The binder covers a surface of the 14 kDa phosphohistidine phosphatase where aromatic side chains and exposed backbone sit beside several acidic residues. It is a 72-residue minibinder that meets this surface with two helices.

Target sequence: MAAALQRVPDVEIDAGGVFKYVLLRVRPRGDAGTGKDVVRGHGWAEYHADIYDRAAAELEPQGLDCECLGGGRISHRSQEKKIHVYGYSVGFGRANHSVTTEKLKAKYPDYEITWADEGY

Starting binder: GLGPGEERLRQRMTAILRPLLRYLSSLEQYYLRRRAAAEAASDGAEEAARSRAMIPAIRIMMRSLEAILEAL

Backbone model:
Amino acid sequence: MAAALQRVPDVEIDAGGVFKYVLLRVRPRGDAGTGKDVVRGHGWAEYHADIYDRAAAELEPQGLDCECLGGGRISHRSQEKKIHVYGYSVGFGRANHSVTTEKLKAKYPDYEITWADEGY
Amino acid sequence: GLGPGEERLRQRMTAILRPLLRYLSSLEQYYLRRRAAAEAASDGAEEAARSRAMIPAIRIMMRSLEAILEAL
């Protein structure tokens, strides 16, 4: 795995609240390989595309490209140590929330993390 | 809320615009790959410049379509 790709965090989400998220596949530029999937979610985003655009802009100078695999919402209740992953992006489609949940469990091993395809 | 005719129009617009956004996403990925290949090629400068120009234009269109879809 390229060193730049290894340094990309698997998960960057807001510390609390309900916000849009995207699942992104990140690859070294020109590489047709698998890359890795990362989770990005932020309350400042009005649209899922806002998160995708920010991530693409941050990754480009590192020699990395990304593709949006879909989105949804995350409810992050940090005081209760609960995360719920649900919904979809009207434009990018529904992310595979089970993949997102596995990555969240790795970062928040003491949390109760659940997901559902329903909701918006 | 919307009446039945207005709801049918909204559904038809969504059915058109959602695949268009998916197509634009695929097109952006195509130009990202073309840019990478052209930048590596000794005679790729014209193609690299075209691809560099296309990528931000496609991203703007994708964001605009998401905004329209959210408003429907």

All structures here are predicted by computer, and each outcome is calculated from the modelled interface, not measured. Every candidate is built from and compared with the template, the best design so far, and its edits carry forward only if it improves on that template.

## Candidate 1: R18A and E70K

Binder R18 hydrogen bonds to the backbone of target V90. Binder E70 forms a salt bridge with target K20, hydrogen bonds to Y120 and rests against Y47 and V90. What do R18A and E70K do together?

Computed binding goes down sharply, and no reliable pose emerges. Alanine has no side-chain donor, and lysine would put a positive charge near target K20. Either edit could be responsible.

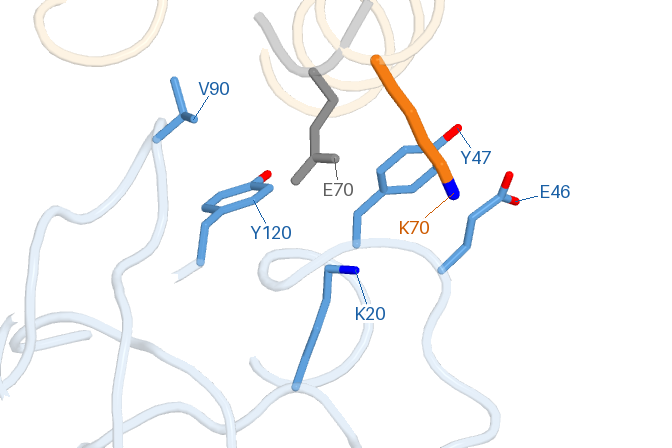
E70K is shown with the old side chain gray, the new one orange, and target K20, Y47, V90 and Y120 blue. Dashes in these pictures mark polar contacts in a single prediction; the text goes by what most predictions agree on, which may be fewer bonds.

## Candidate 2: E66H

Binder E66 lies against target Y47 and H48, hydrogen bonding to the H48 side chain and the backbone of H48 and A49. How does E66H fare?

It is a far poorer predicted binder. Histidine touches target A49, G91 and F92 without those hydrogen bonds. Binder L21 and M62 also lose target F92, and binder R63 loses target A49. A carboxylate probably suits this site because backbone NH groups at the start of a helix need acceptors.

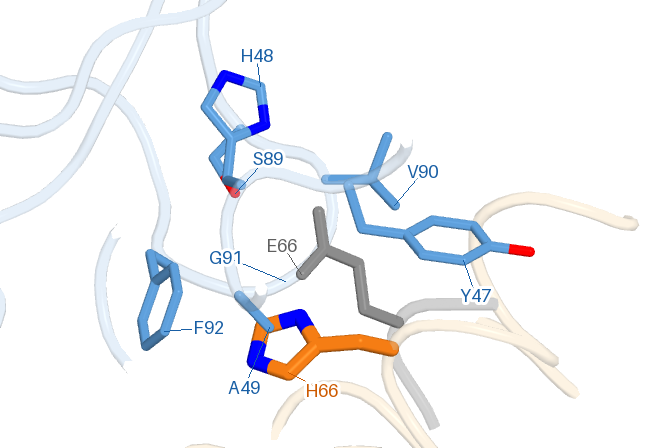
E66H appears among target Y47, H48, A49, G91 and F92.

## Candidate 3: E28N

In helix 1, binder E28 both hydrogen bonds to target Y52 and leans against it. What follows from E28N?

Computed binding goes down. Asparagine keeps the hydrogen bond but not the packing. It is both shorter and uncharged, and the missing charge may matter, since an amide generally accepts hydrogen bonds less strongly than a carboxylate.

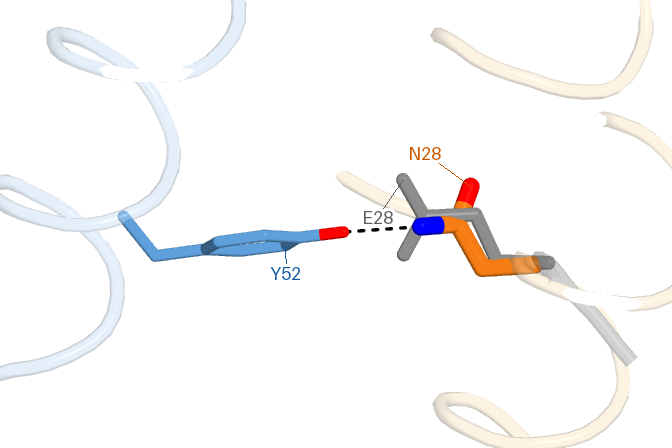
E28N is drawn beside target Y52.

## Candidate 4: A67M

Binder A67, in helix 2, touches target Y47. What is the effect of A67M?

The result is a better predicted binder, which becomes the template. Methionine also contacts target Y47, and binder R59 now meets target Y52. The longer, flexible side chain plausibly covers more of the Y47 ring than a methyl group can.

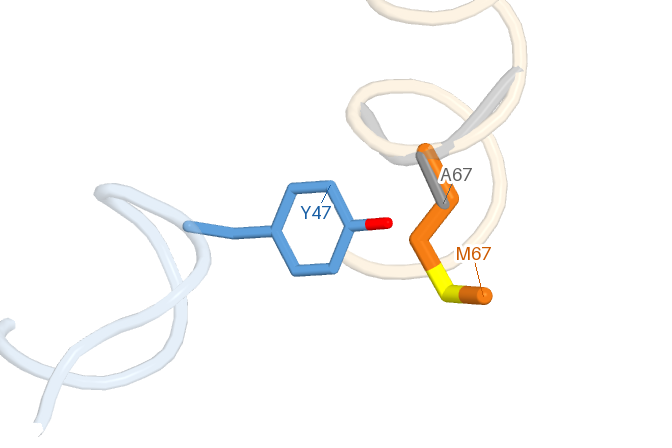
A67M is shown next to target Y47.

## Candidate 5: R35Y and E66M

Binder R35 forms salt bridges with target E60 and D65, close to the like charge of target R29. Binder E66 hydrogen bonds to target H48 and A49. What happens with R35Y and E66M?

Computed binding falls steeply, and the binder cannot be placed with confidence. Tyrosine cannot form salt bridges, and methionine cannot replace a carboxylate's hydrogen bonds, so both edits may contribute.

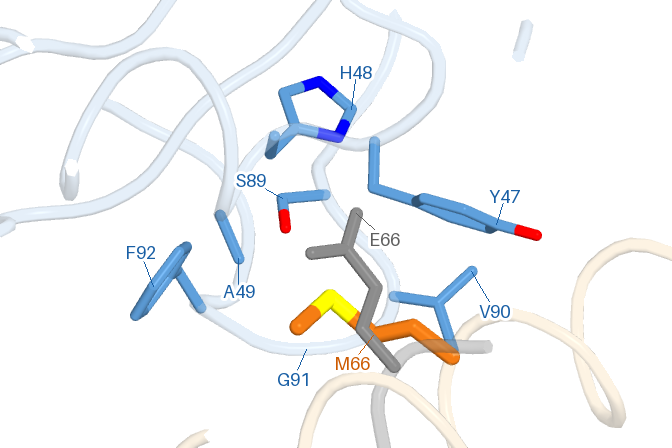
E66M is seen with target Y47, H48, A49 and F92.

## Candidate 6: R59F

Binder R59, in helix 2, rests against target Y52. How does R59F compare?

This is a much poorer predicted binder, with no trustworthy pose. Target D53 and E60 are nearby, so a flexible, positive side chain may suit the area better than a rigid, nonpolar ring.

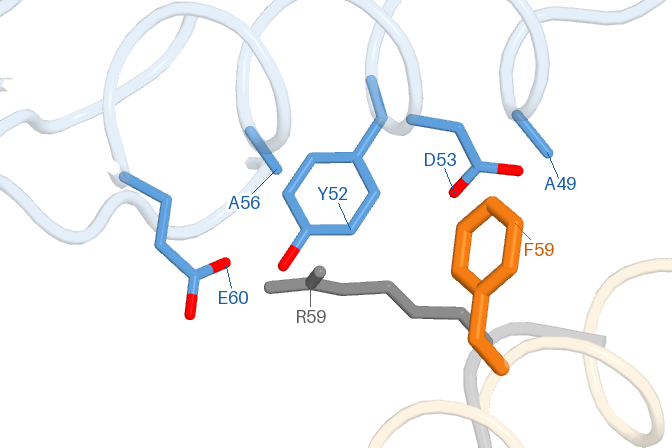
R59F is laid onto the template's pose near target Y52, D53, A56 and E60.

## Candidate 7: L21H

In helix 1, binder L21 sits against target loop residues G91 and F92. Which way does L21H move the prediction?

Computed binding goes up, and H21 joins the template. Histidine retains that packing and adds a hydrogen bond to the backbone of target G91. The new bond probably outweighs the contact that binder M62 loses with target F92.

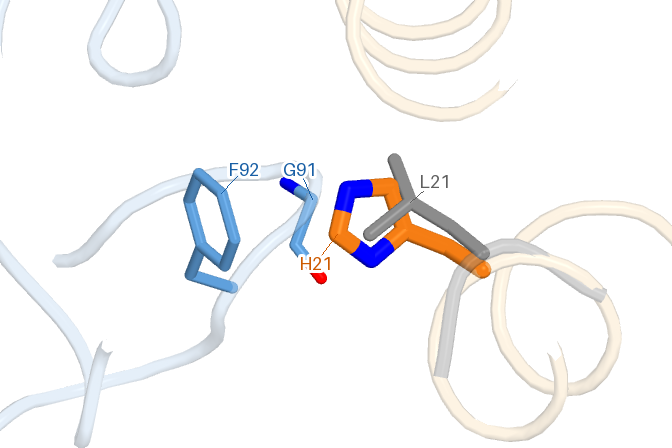
L21H appears beside target G91 and F92.

## Candidate 8: R59Y

Binder R59 still leans on target Y52. What does R59Y, a ring bearing a hydroxyl, do here?

Computed binding goes far down, leaving the pose uncertain. The hydroxyl does not make a ring acceptable, which suggests that this position depends on arginine's charge or flexibility.

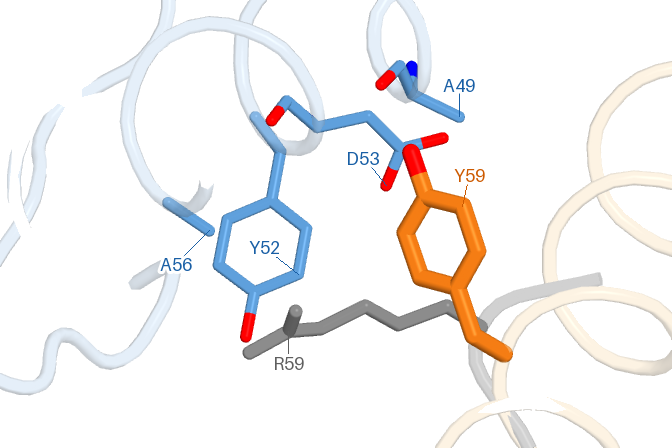
R59Y is overlaid on the template's pose with target A49, Y52, D53 and A56.

## Candidate 9: M67F

Binder M67 lies against the ring of target Y47. What comes of M67F?

A poorer predicted binder results. Phenylalanine still touches target Y47, and binder R18 regains a hydrogen bond to the backbone of target V90, so the contacts do not explain the drop. Methionine may simply adapt better to the space.

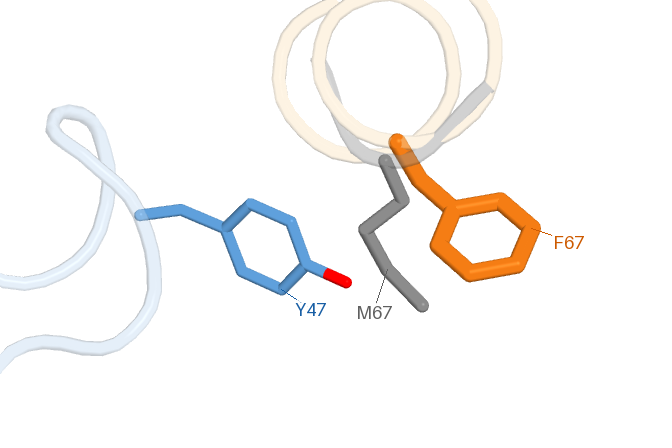
M67F is drawn with target Y47.

## Candidate 10: R18Q and E28D

In the template, binder R18 only grazes target V90, while binder E28 hydrogen bonds to and rests on target Y52. How do R18Q and E28D fare together?

Computed binding goes up, and both edits enter the template. Q18 hydrogen bonds to the backbone of target V90, and D28 keeps the bond to Y52 without the packing. Elsewhere, binder R59 gains a hydrogen bond to target Y52, while binder M62 and R63 pick up target F92 and Y47, respectively.

Aspartate is about as short as the earlier asparagine, hinting that charge matters more than length at position 28. Neither edit is tested alone, however, so neither can take the credit.

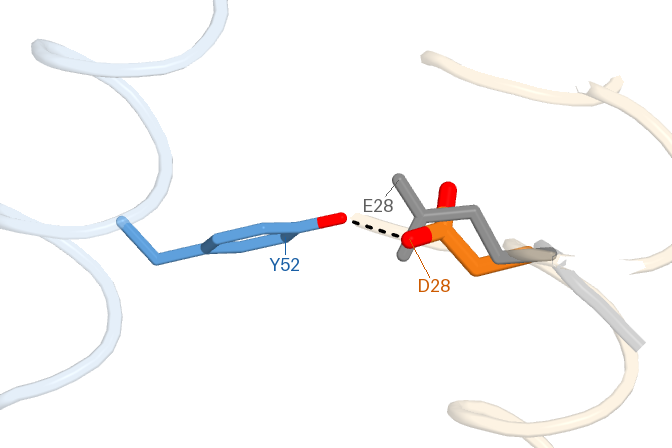
E28D is shown beside target Y52.

## Candidate 11: E66T and E70W

Binder E66 hydrogen bonds to target H48 and A49, and binder E70 pairs with target K20 and Y120. What is the outcome of E66T with E70W?

The candidate is a far poorer predicted binder and has no dependable pose. Threonine is probably too short to stand in for glutamate, and bulky tryptophan offers no charge to target K20. Their separate costs are unknown.

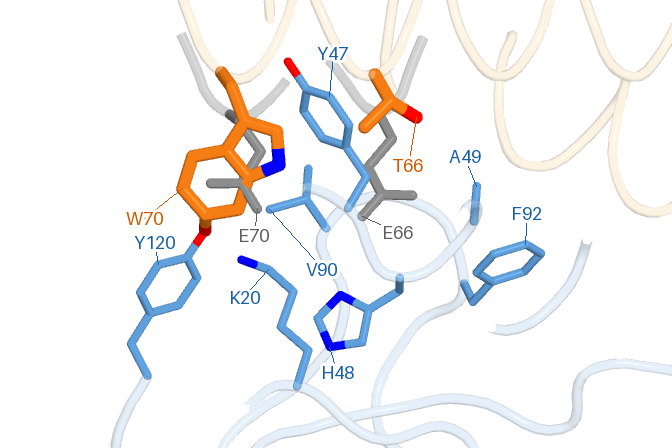
E66T and E70W appear with target K20, Y47, H48, A49 and Y120.

## Candidate 12: L32F

Binder L32, in helix 1, touches D65 on a target strand. What does L32F change?

Computed binding goes down by a wide margin. Phenylalanine still touches target D65, so the contacts offer no explanation. A larger, rigid ring may fit badly against this polar strand.

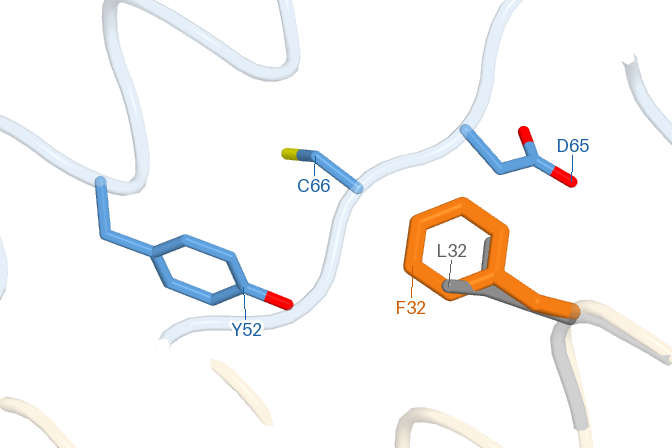
L32F is seen near target Y52, D65 and C66.

## Candidate 13: R63K

Binder R63 lies across target Y47 and A49 and forms a salt bridge with D50. How does R63K compare?

Computed binding is essentially unchanged, and the template keeps R63. Lysine reproduces both the packing and the salt bridge, suggesting that either long, positive side chain will serve.

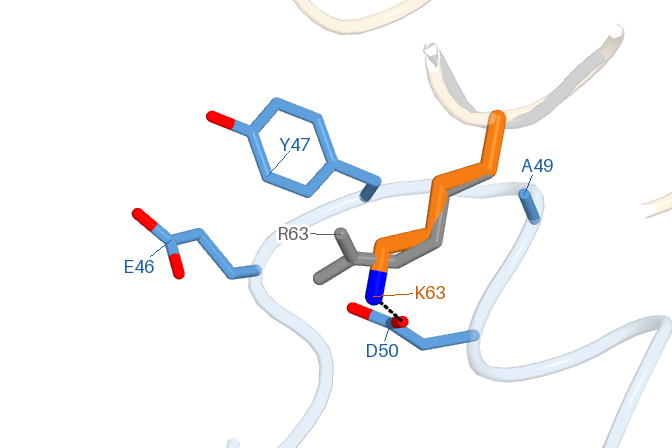
R63K is drawn among target E46, Y47, A49 and D50.

## Candidate 14: Q29R

Binder Q29 hydrogen bonds to the backbone of target C66 and rests on E67. What happens with Q29R?

It gives a much poorer predicted binder. The arginine stays against target E67 but loses the backbone bond, which binder R59 now makes. Binder A36 shifts from target R29 to G30, binder E39 meets target R29, and binder R63 leaves target Y47. These scattered changes suggest that the longer side chain disturbs how both helices sit.

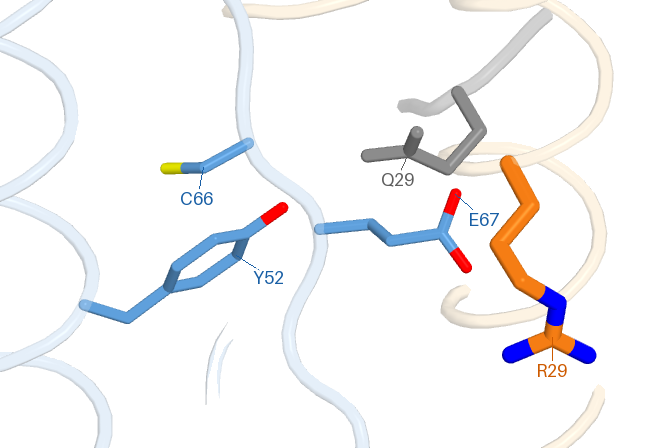
Q29R is shown with target Y52, C66 and E67.

## Candidate 15: E66S

Binder E66 nestles against target Y47 and H48 while hydrogen bonding to H48 and A49. What is the effect of E66S?

Computed binding goes down. Serine keeps only the contact with target Y47, its hydroxyl presumably falling short of glutamate's partners. The loss is milder than histidine's in an earlier template, perhaps because a small residue disturbs its neighbors less.

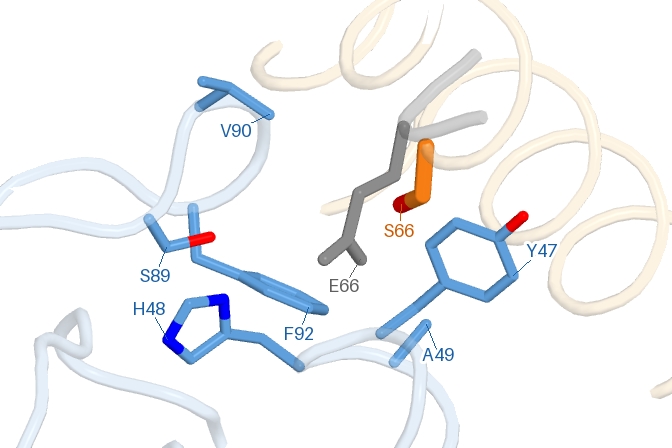
E66S appears near target Y47, H48 and A49.

## Candidate 16: R35Y and L69Y

Binder R35 pairs with target E60 and D65 near target R29, and binder L69 touches target V90. Where do R35Y and L69Y lead?

Together they make a poorer predicted binder. Y35 rests on target R29, removing the like-charge pairing but also the salt bridges. Y69 still touches target V90, while binder E70 loses that contact. The missing salt bridges are a plausible cause, though crowding by Y69 could also contribute.

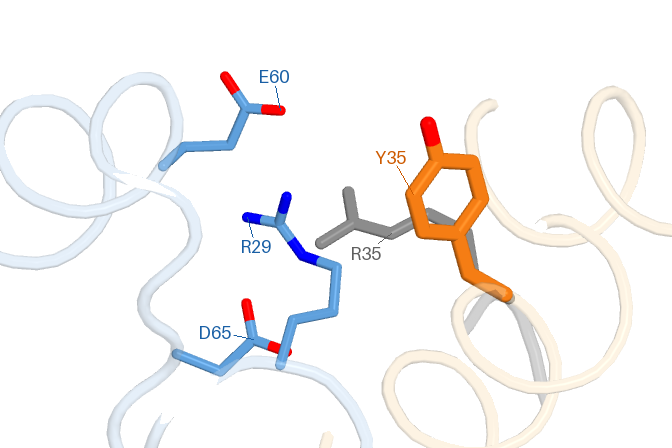
R35Y is drawn with target R29, E60 and D65.

## What the target wants

The best design overall is candidate 10, a far better predicted binder than the start. It carries R18Q, L21H, E28D and A67M.

Its sequence: GLGPGEERLRQRMTAILQPLHRYLSSLDQYYLRRRAAAEAASDGAEEAARSRAMIPAIRIMMRSLEMILEAL

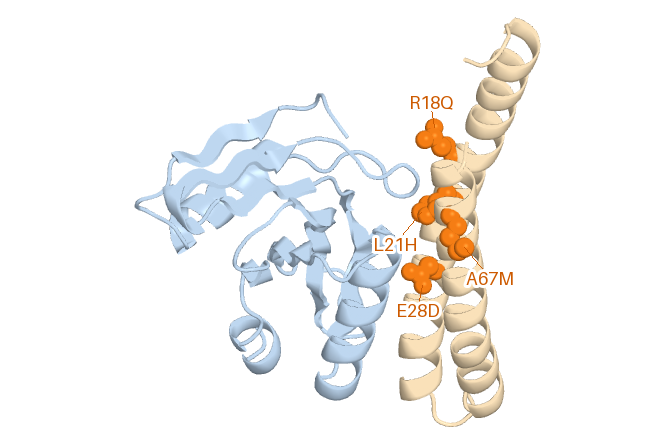
The whole complex shows the target pale blue and the binder pale orange, with side chains that differ from the start as orange spheres.

On binder helix 2, the predictions favor glutamate at 66, facing target H48 and A49. Glutamate at 70, facing target K20 and Y120, also appears valuable, although it is only replaced alongside other edits. Flexible side chains are preferred around the target's tyrosines: methionine at 67 against Y47 and arginine at 59 against Y52. Position 63 accepts arginine or lysine opposite target D50.

On binder helix 1, they favor moderately sized polar residues that reach the target's backbone: histidine at 21, glutamine at 29 and possibly glutamine at 18. They also favor an acid at 28 and leucine at 32, with less direct support for arginine at 35.

For computed binding, the changes to avoid are aromatic rings at binder positions 32, 59 and 67, arginine at 29, and loss of the carboxylates at 28, 66 and probably 70.